# A minibinder for a surface-adhesin protein E-like domain

The target is a surface-adhesin protein E-like domain-containing protein from Burkholderiales.

Target sequence: MKKWSVCLLLICAAGSAAANWVRVRGDGVVTVLADPSTIVRSGDMVKMWSVINYAQPRIAPDGKAYSSSRQQLEFDCVENQSRSLFFSRHTDFTGWGDVIYRNESPGSWSPAPPGSVGAALRKFACHLP

Starting binder: MRKRYITTRYITPEQYENKDNYAEQFIDQYEALGDFKDVKVLDGFRFDEKTNKYYIDIEYYVD

In silico complex, binder last:
């Protein structure tokens, strides 16, 4: 039992090292990354993981500092609608370090404003012009 | 001339226990993904009996 648990942990660790973060947008305050290897398509809907890196650490309402957040976003590739399926805050950049906040409840659908990072993420995930 | 918008975000009674973190998540996402400036959470979550959820209004501006 314990021998097999160690083997399973090694397999899981090897899978997590290959993330391919692509910079979608950035300024001196935030940088937004997307991982195209996490794209999952189901009909007209696409899911993709994204990261927000903060140039300066932010302080959460409970006083804990964080330098990045991760979200799984879902996009409607036909209608301009998107939502967050998962959101977490991390103490280090690019989803590294400790998790200090996690929200696993899907958010509401909303349109991405024209020209926004959200619109760019949707176009990227959906392979739109 | 800047145009003012107000949008509403909802959380469940279960999520209300951690409401400050949810409100800050909305600010983080609107600032970073919406590319909005002057993003503000308007005062206090209020309860909507029709949906059995709490809601908060977020103010932002578009040029």
């Amino acid at each position: 039992m314990k021998k097999w648990s160690v083997c399973l942990l090694l397999i899981c660790a090897a899978g997590s090292a290959a993330a391919n973060w692509v910079r979608v947008r950035g300024d001196g305050v935030v940088t937004v990354l997307a991982d195209p290897s996490t794209i999952v398509r189901s009909g007209d809907m696409v899911k993709m993981w994204s990261v927000i890196n903060y140039a300066q650490p932010r302080i959460a309402p409970d006083g804990k500092a964080y330098s990045s957040s991760r979200q799984q976003l879902e996009f409607d590739c036909v209608e301009n609608q998107s939502r967050s399926l998962f959101f977490s805050r991390h103490t280090d950049f690019t989803g590294w370090g400790d998790v200090i906040y996690r929200n696993e409840s899907p958010g509401s659908w909303s349109p991405a404003p024209p020209g926004s990072v959200g619109a760019a993420l949707r176009k990227f995930a959906c392979h739109l012009p | 001339m800047r145009k003012r918008y107000i949008t509403t975000r909802y959380i469940t009674p279960e999520q209300y226990e951690n409401k400050d973190n949810y409100a800050e998540q909305f600010i983080d996402q609107y600032e970073a993904l919406g590319d909005f400036k002057d993003v503000k959470v308007l005062d206090g979550f209020r309860f909507d009996e029709k949906t059995n959820k709490y809601y908060i209004d977020i103010e932002y501006y578009v040029d």

Every structure and binding outcome here comes from computation, not from measurement.

## The second helix

The first round swaps N to G at position 21 and D to P at position 28. Binder N21 touches target P61, Y101 and R89, while D28 forms salt bridges with target R58 and R89. Is this variant a weaker or stronger predicted partner?

Weaker, it appears, and it cannot be reliably placed on the target. Glycine and proline both tend to destabilize helices, and losing the acid may add to the cost.

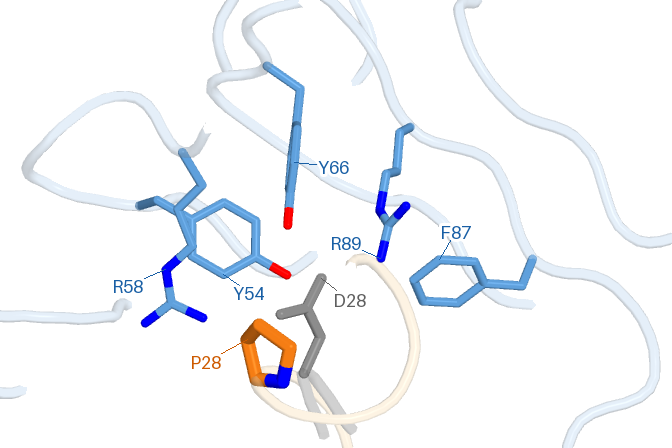
D to P at position 28, overlaid on the earlier pose, with the old side chain gray, the new one orange and target residues including R58, Y66 and R89 blue. Throughout, dashed lines are the polar contacts of just the one model drawn; a bond that most other predictions lack is treated as absent in the text.

Binder Q15, in the first helix, hydrogen-bonds to target S105, and Q25, in the second, to target Y101 and N103. After Q to E at both positions, is predicted binding up, down or flat?

Far down, with no dependable pose. The added negative charge may be unfavorable in this design, but neither swap can be singled out.

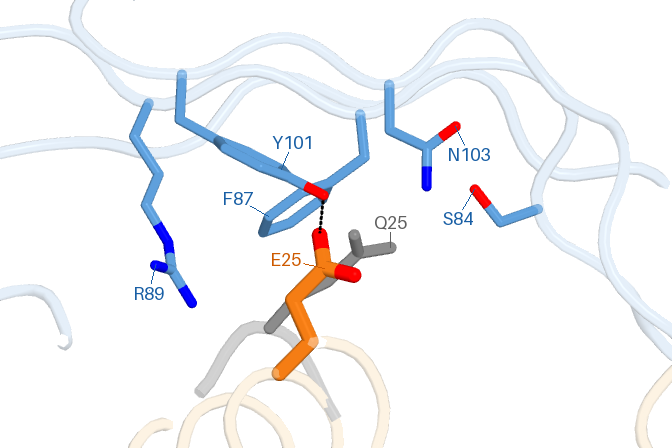
Q to E at position 25, with target F87, Y101 and N103.

Near the second helix's end, binder L33 rests against target V32, I52 and L73. If we built L to F at position 33, would we expect it to outbind the start?

Most likely, yes, and it becomes the working design. The ring keeps those contacts and reaches target Q71 and L121, while its backbone still bonds to target V117 and G118. It probably fills this largely hydrophobic pocket more completely.

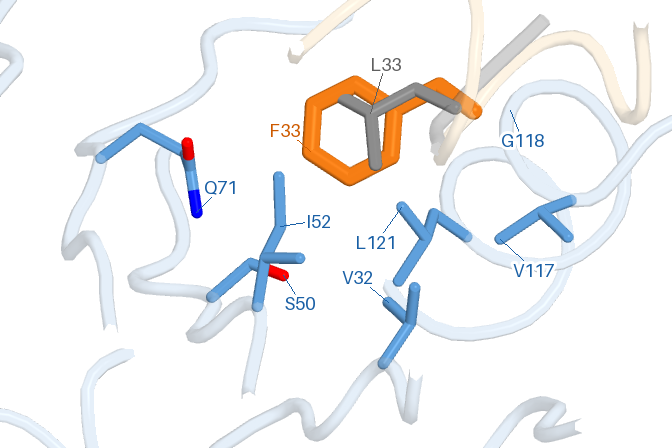
L to F at position 33, among target V32, I52, Q71 and L121.

With binder F33 in that pocket and A32 against target I52, consider A to G at position 32 and F to Y at position 33. Is the modelled partnership weaker or stronger?

Weaker, it appears. The binder shifts, its G32 has no stable contact, and its Y33 only grazes target R25 and V30. The hydroxyl may be costly to bury, or glycine may loosen the helix.

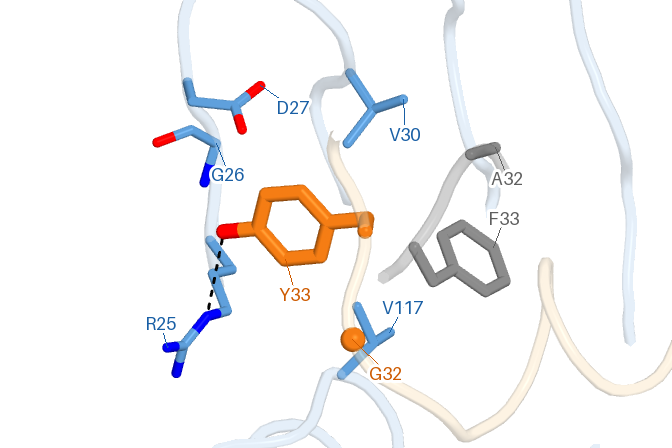
A to G at position 32 and F to Y at position 33, with the old binder overlaid on the new pose near target R25 and V30.

Binder D28 still pairs with target R58 and R89, and A32 touches target I52. Where does predicted binding go after D to E at position 28 and A to I at position 32?

Up, and both swaps are kept. Binder E28 holds the bridge to target R89 and hydrogen-bonds to target Y54 and S69, while I32 covers target V30 as well as I52. Longer reach and fuller packing could both contribute.

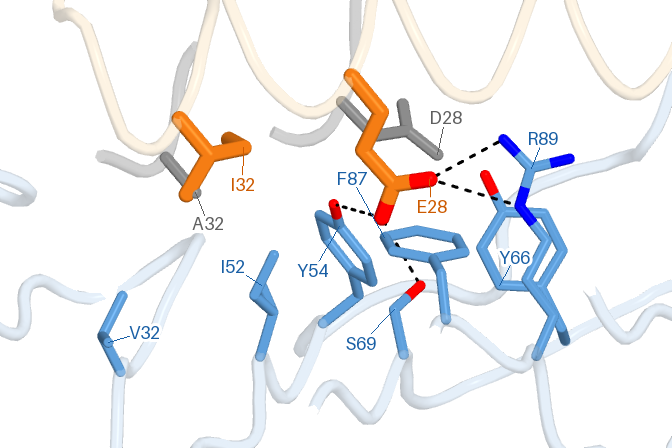
D to E at position 28 and A to I at position 32, with target I52, Y54, S69 and R89.

## Polar contacts along both helices

Next come Q to E at position 15, N to D at position 21, Y to V at position 22 and K to L at position 53. Binder Q15 bonds to target S105, N21 meets target D62 and Y101, and Y22 lies against target Y101 and N103. Binder K53, on a strand, has no lasting contact. Would this variant be expected to beat the working design?

Most likely, yes, and all four swaps carry forward. Binder E15 bonds to target N103, and T12 to target S105. Binder D21 rests on target P61 and Y101, V22 makes only faint contact, and L53 stays clear. The rearranged hydrogen bonds may help, though the credit cannot be divided.

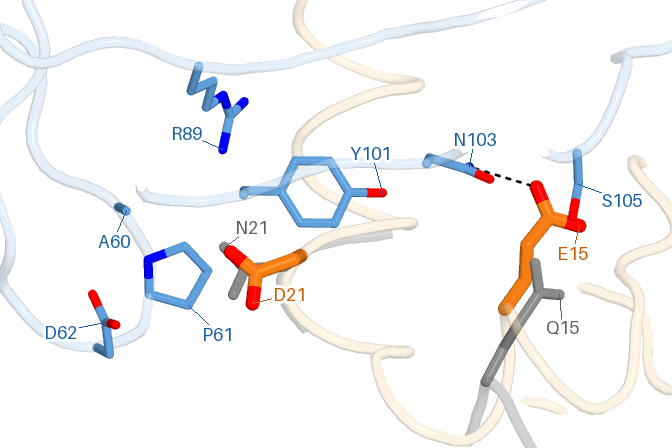
Q to E at position 15 and N to D at position 21, with target P61, Y101, N103 and S105.

Binder E24 leans on target P61, and E28 engages target Y54 and R89. Do E to Q at position 24 and E to V at position 28 make a weaker or stronger predicted partner?

Weaker, it appears. Binder Q24 gains hydrogen bonds to target Y66, R89 and the I59 backbone, but V28 merely brushes the surface. Losing the salt bridge plausibly outweighs those gains.

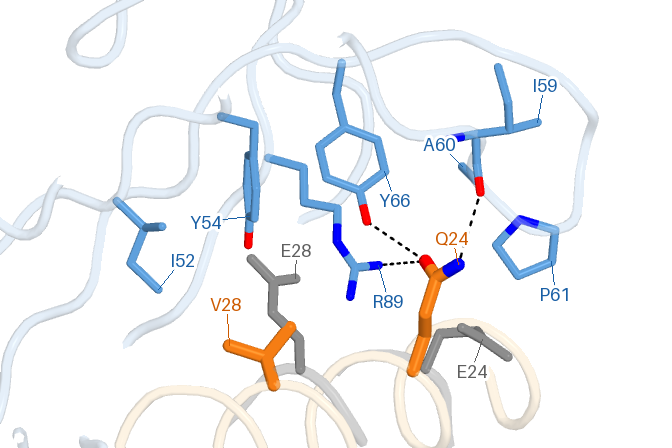
E to Q at position 24 and E to V at position 28, with target Y54, P61, Y66 and R89.

Now take E to I at position 15 and E to M at position 28, replacing the acids that bond to target N103 and to target Y54 and R89. Is computed binding up, down or flat?

Down. Binder I15 still touches target N103 and S105, and M28 settles against target I52 and F87, but their polar bonds are gone. Nonpolar contact seems a poor substitute here.

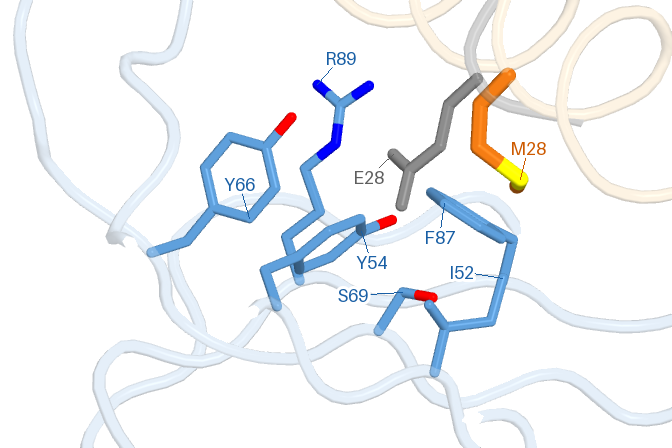
E to M at position 28, with target I52, Y54, F87 and R89.

## The edges of the interface

Binder T12, in a loop, bonds to target S105, while G34 skims target P113 and S116. Would T to H at position 12 with G to W at position 34 be expected to outbind the working design?

Probably not; they would be about even, so neither swap stays. Binder W34 spreads over target S82, A112, P113 and G118, while H12 touches target S105 without the hydrogen bond. A gain and a loss may cancel, or both may matter little.

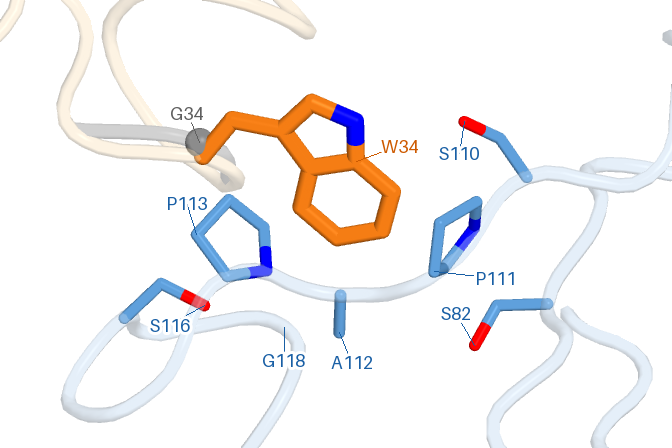
G to W at position 34, with target S82, A112, P113 and G118.

On the binder's first strand, R9 just reaches target G107 and S108. Is R to Y at position 9 predicted to give a weaker or stronger partner?

Weaker, it appears. The tyrosine lies against target S108, and the contacts do not explain the decline.

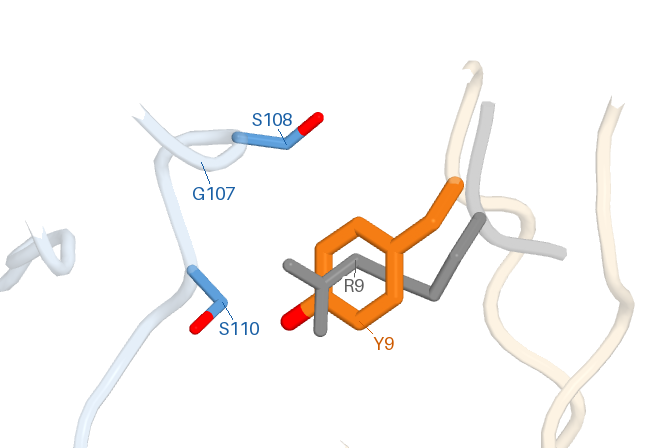
R to Y at position 9, with target G107, S108 and S110.

## The helical face and the following loop

This round swaps D to I at position 20, D to L at position 21, Q to M at position 29 and I to W at position 32. Both aspartates touch target P61, binder Q29 bonds to target S84, and I32 meets target I52. Does predicted binding rise, fall or hold?

It falls. The new side chains occupy much the same surfaces, but binder M29 lacks the bond to target S84, and bulky W32 finds no additional partner. The swaps may sacrifice polar complementarity for little extra packing.

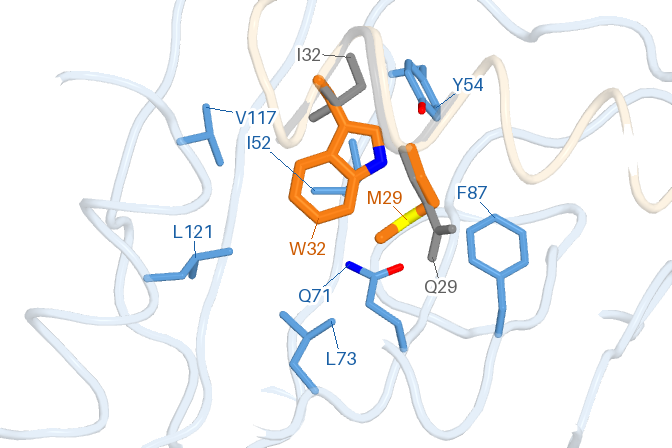
Q to M at position 29 and I to W at position 32, with target I52, Q71 and F87.

Binder Q25 hydrogen-bonds to target Y101 and N103, and D35 forms a salt bridge with target R25. Would we expect Q to E at position 25 and D to G at position 35 to beat the working design?

Probably not; they come out level, and the working design stands. Binder E25 preserves the hydrogen bonds, while G35 gives up the bridge, which may be dispensable. Having glutamate at both binder positions 15 and 25 was damaging in the second round, so the surrounding sequence seems to matter.

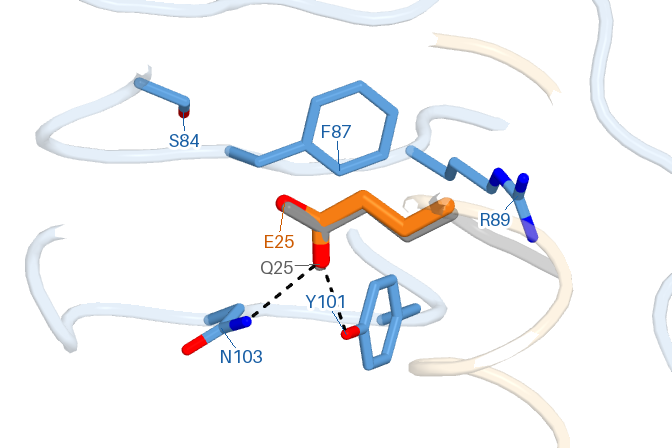
Q to E at position 25, with target F87, R89, Y101 and N103.

Binder V22 only brushes target Y101 and N103. Is the modelled partner weaker or stronger after V to P at position 22?

Much weaker, it appears. Proline makes the same faint contacts, but binder T12 loses its bond to target S105 and E15 lets go of target N103. Lacking a backbone NH, proline probably distorts the helix that positions other residues.

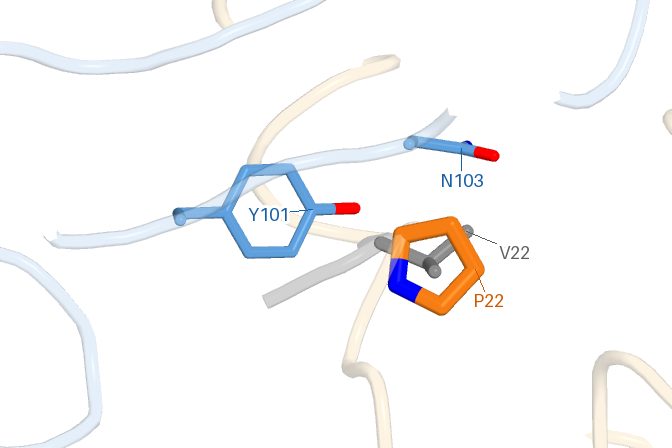
V to P at position 22, beside target Y101 and N103.

Consider E to Q at position 15, V to A at position 22, I to A at position 32 and D to G at position 35. The outgoing residues respectively bond to target N103, graze Y101, rest on I52 and pair with R25. Is predicted binding up, down or flat?

Far down. Binder Q15 bonds to the target's S105 backbone instead, T12 loses its hydrogen bond, and G35 disengages. Binder A32 still touches target I52, presumably burying less surface. Several modest losses may add up.

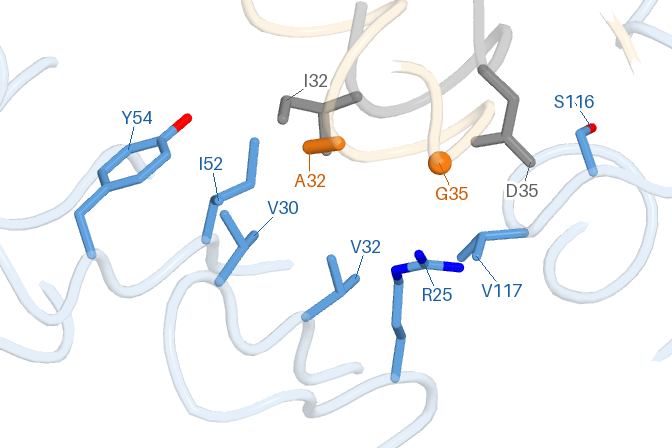
I to A at position 32 and D to G at position 35, with target R25, I52 and S116.

Binder E28 pairs with target R89, Q29 bonds to target S84, E31 has no stable partner, and F33 fills its pocket. Would E to Q at position 28, Q to E at position 29, E to Q at position 31 and F to I at position 33 improve predicted binding?

Probably not; the variant would fall far short. The pose moves, binder Q28 offers target R89 only a hydrogen bond, and E29 loses target S84. Binder I33 loses target Q71, L121 and the backbone bonds. Disturbing the salt bridge and pocket together is a likely cause.

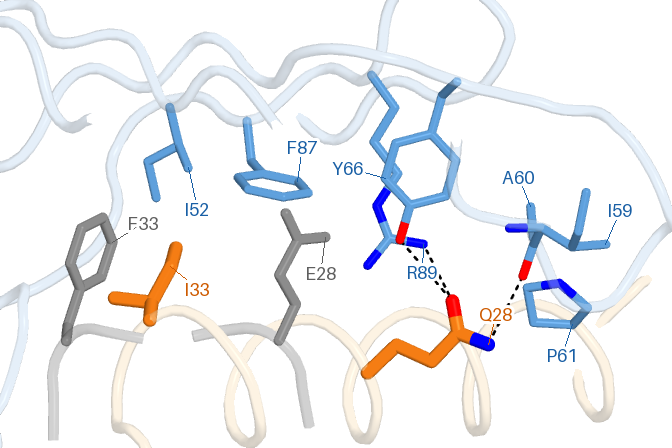
E to Q at position 28 and F to I at position 33, with target I52, P61 and R89.

With binder E31 unengaged and I32 against target I52, do E to F at position 31 and I to L at position 32 make a weaker or stronger predicted partner?

Weaker, it appears. Binder F31 reaches target P113, and L32 adds target Y54 and V117. However, binder E28 no longer nestles against target Y54, nor F33 against target I52, so the newcomers may be displacing useful neighbors.

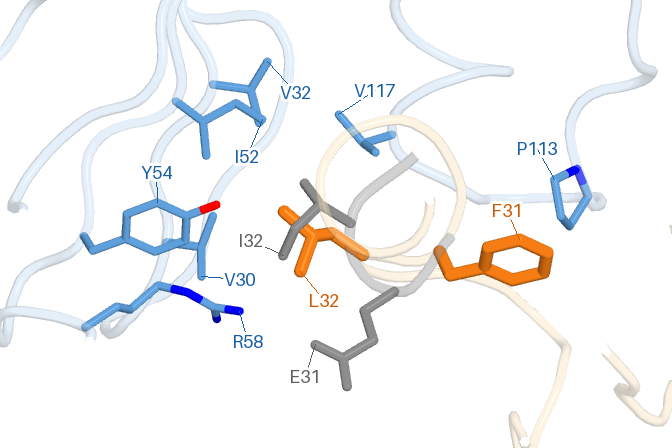
E to F at position 31 and I to L at position 32, with target I52, Y54, P113 and V117.

Now swap Q to R at position 25, E to S at position 28, D to A at position 35 and F to L at position 36. The glutamine bonds to target Y101 and N103, the acids pair with target R89 and R25, and the ring touches target P113. Which way does computed binding move?

Far down, with no trustworthy pose. Removing acids and adding arginine opposite the target's own arginines may spoil the charge match.

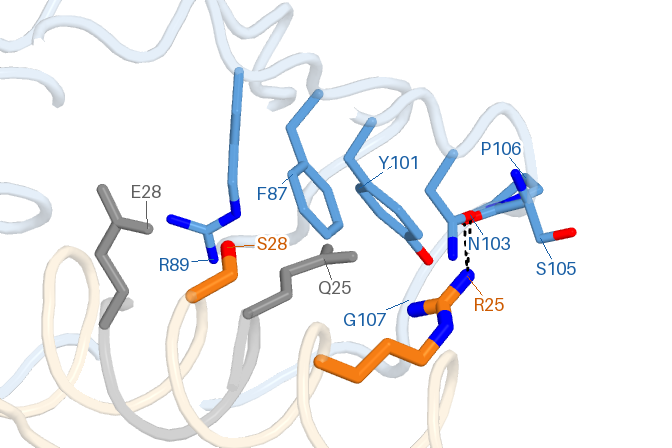
Q to R at position 25 and E to S at position 28, with target F87, R89, Y101 and N103.

Binder G34 skims target P113 and S116, while V39, in the following loop, has no lasting contact. Would G to K at position 34 with V to P at position 39 be expected to outbind the working design?

Most likely, yes, and both swaps stay. Binder K34 lies along target P113 and hydrogen-bonds to target S110 and the P111 backbone. Those bonds may explain the gain, though binder P39, still off the interface, could help by stiffening its loop.

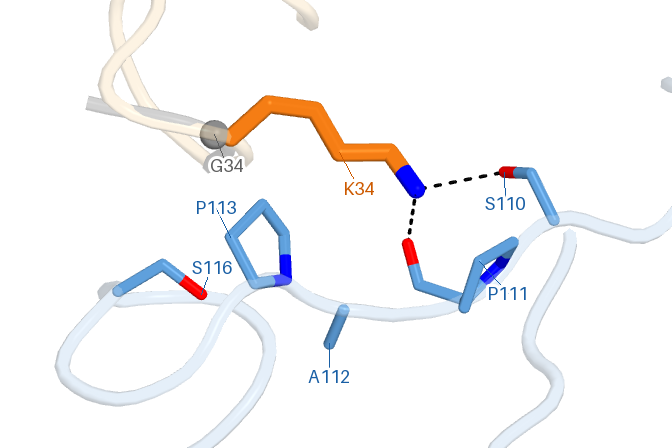
G to K at position 34, with target S110, P111 and P113.

## The whole interface

That variant is the best overall, with predicted binding far better than the start's: MRKRYITTRYITPEEYENKDDVAEQFIEQYEIFKDFKDPKVLDGFRFDEKTNLYYIDIEYYVD

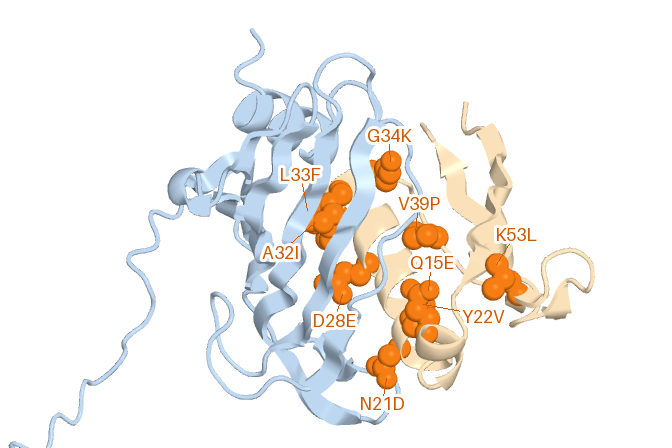
The final complex, with the target pale blue, the binder pale orange and side chains that differ from the start as orange spheres.

The predictions favor a helix with hydrophobic residues at one end and polar contacts along its face. The clearest evidence is for phenylalanine at binder position 33, beside target I52, Q71 and L121. Other preferences come from combined swaps: isoleucine at position 32 against target V30 and I52, and glutamate at position 28 reaching target Y54, S69 and R89. Every variant without an acid at position 28 fares worse.

Around this core, the favored binder offers hydrogen-bonding side chains: T12 to target S105, E15 to target N103, Q25 to target Y101 and N103, Q29 to target Q71 and S84, and K34 to target S110 and the P111 backbone.

The predictions disfavor proline within the second helix, tyrosine at position 9, and combinations that shrink positions 32 or 33 or trade the central polar bonds for hydrophobic bulk.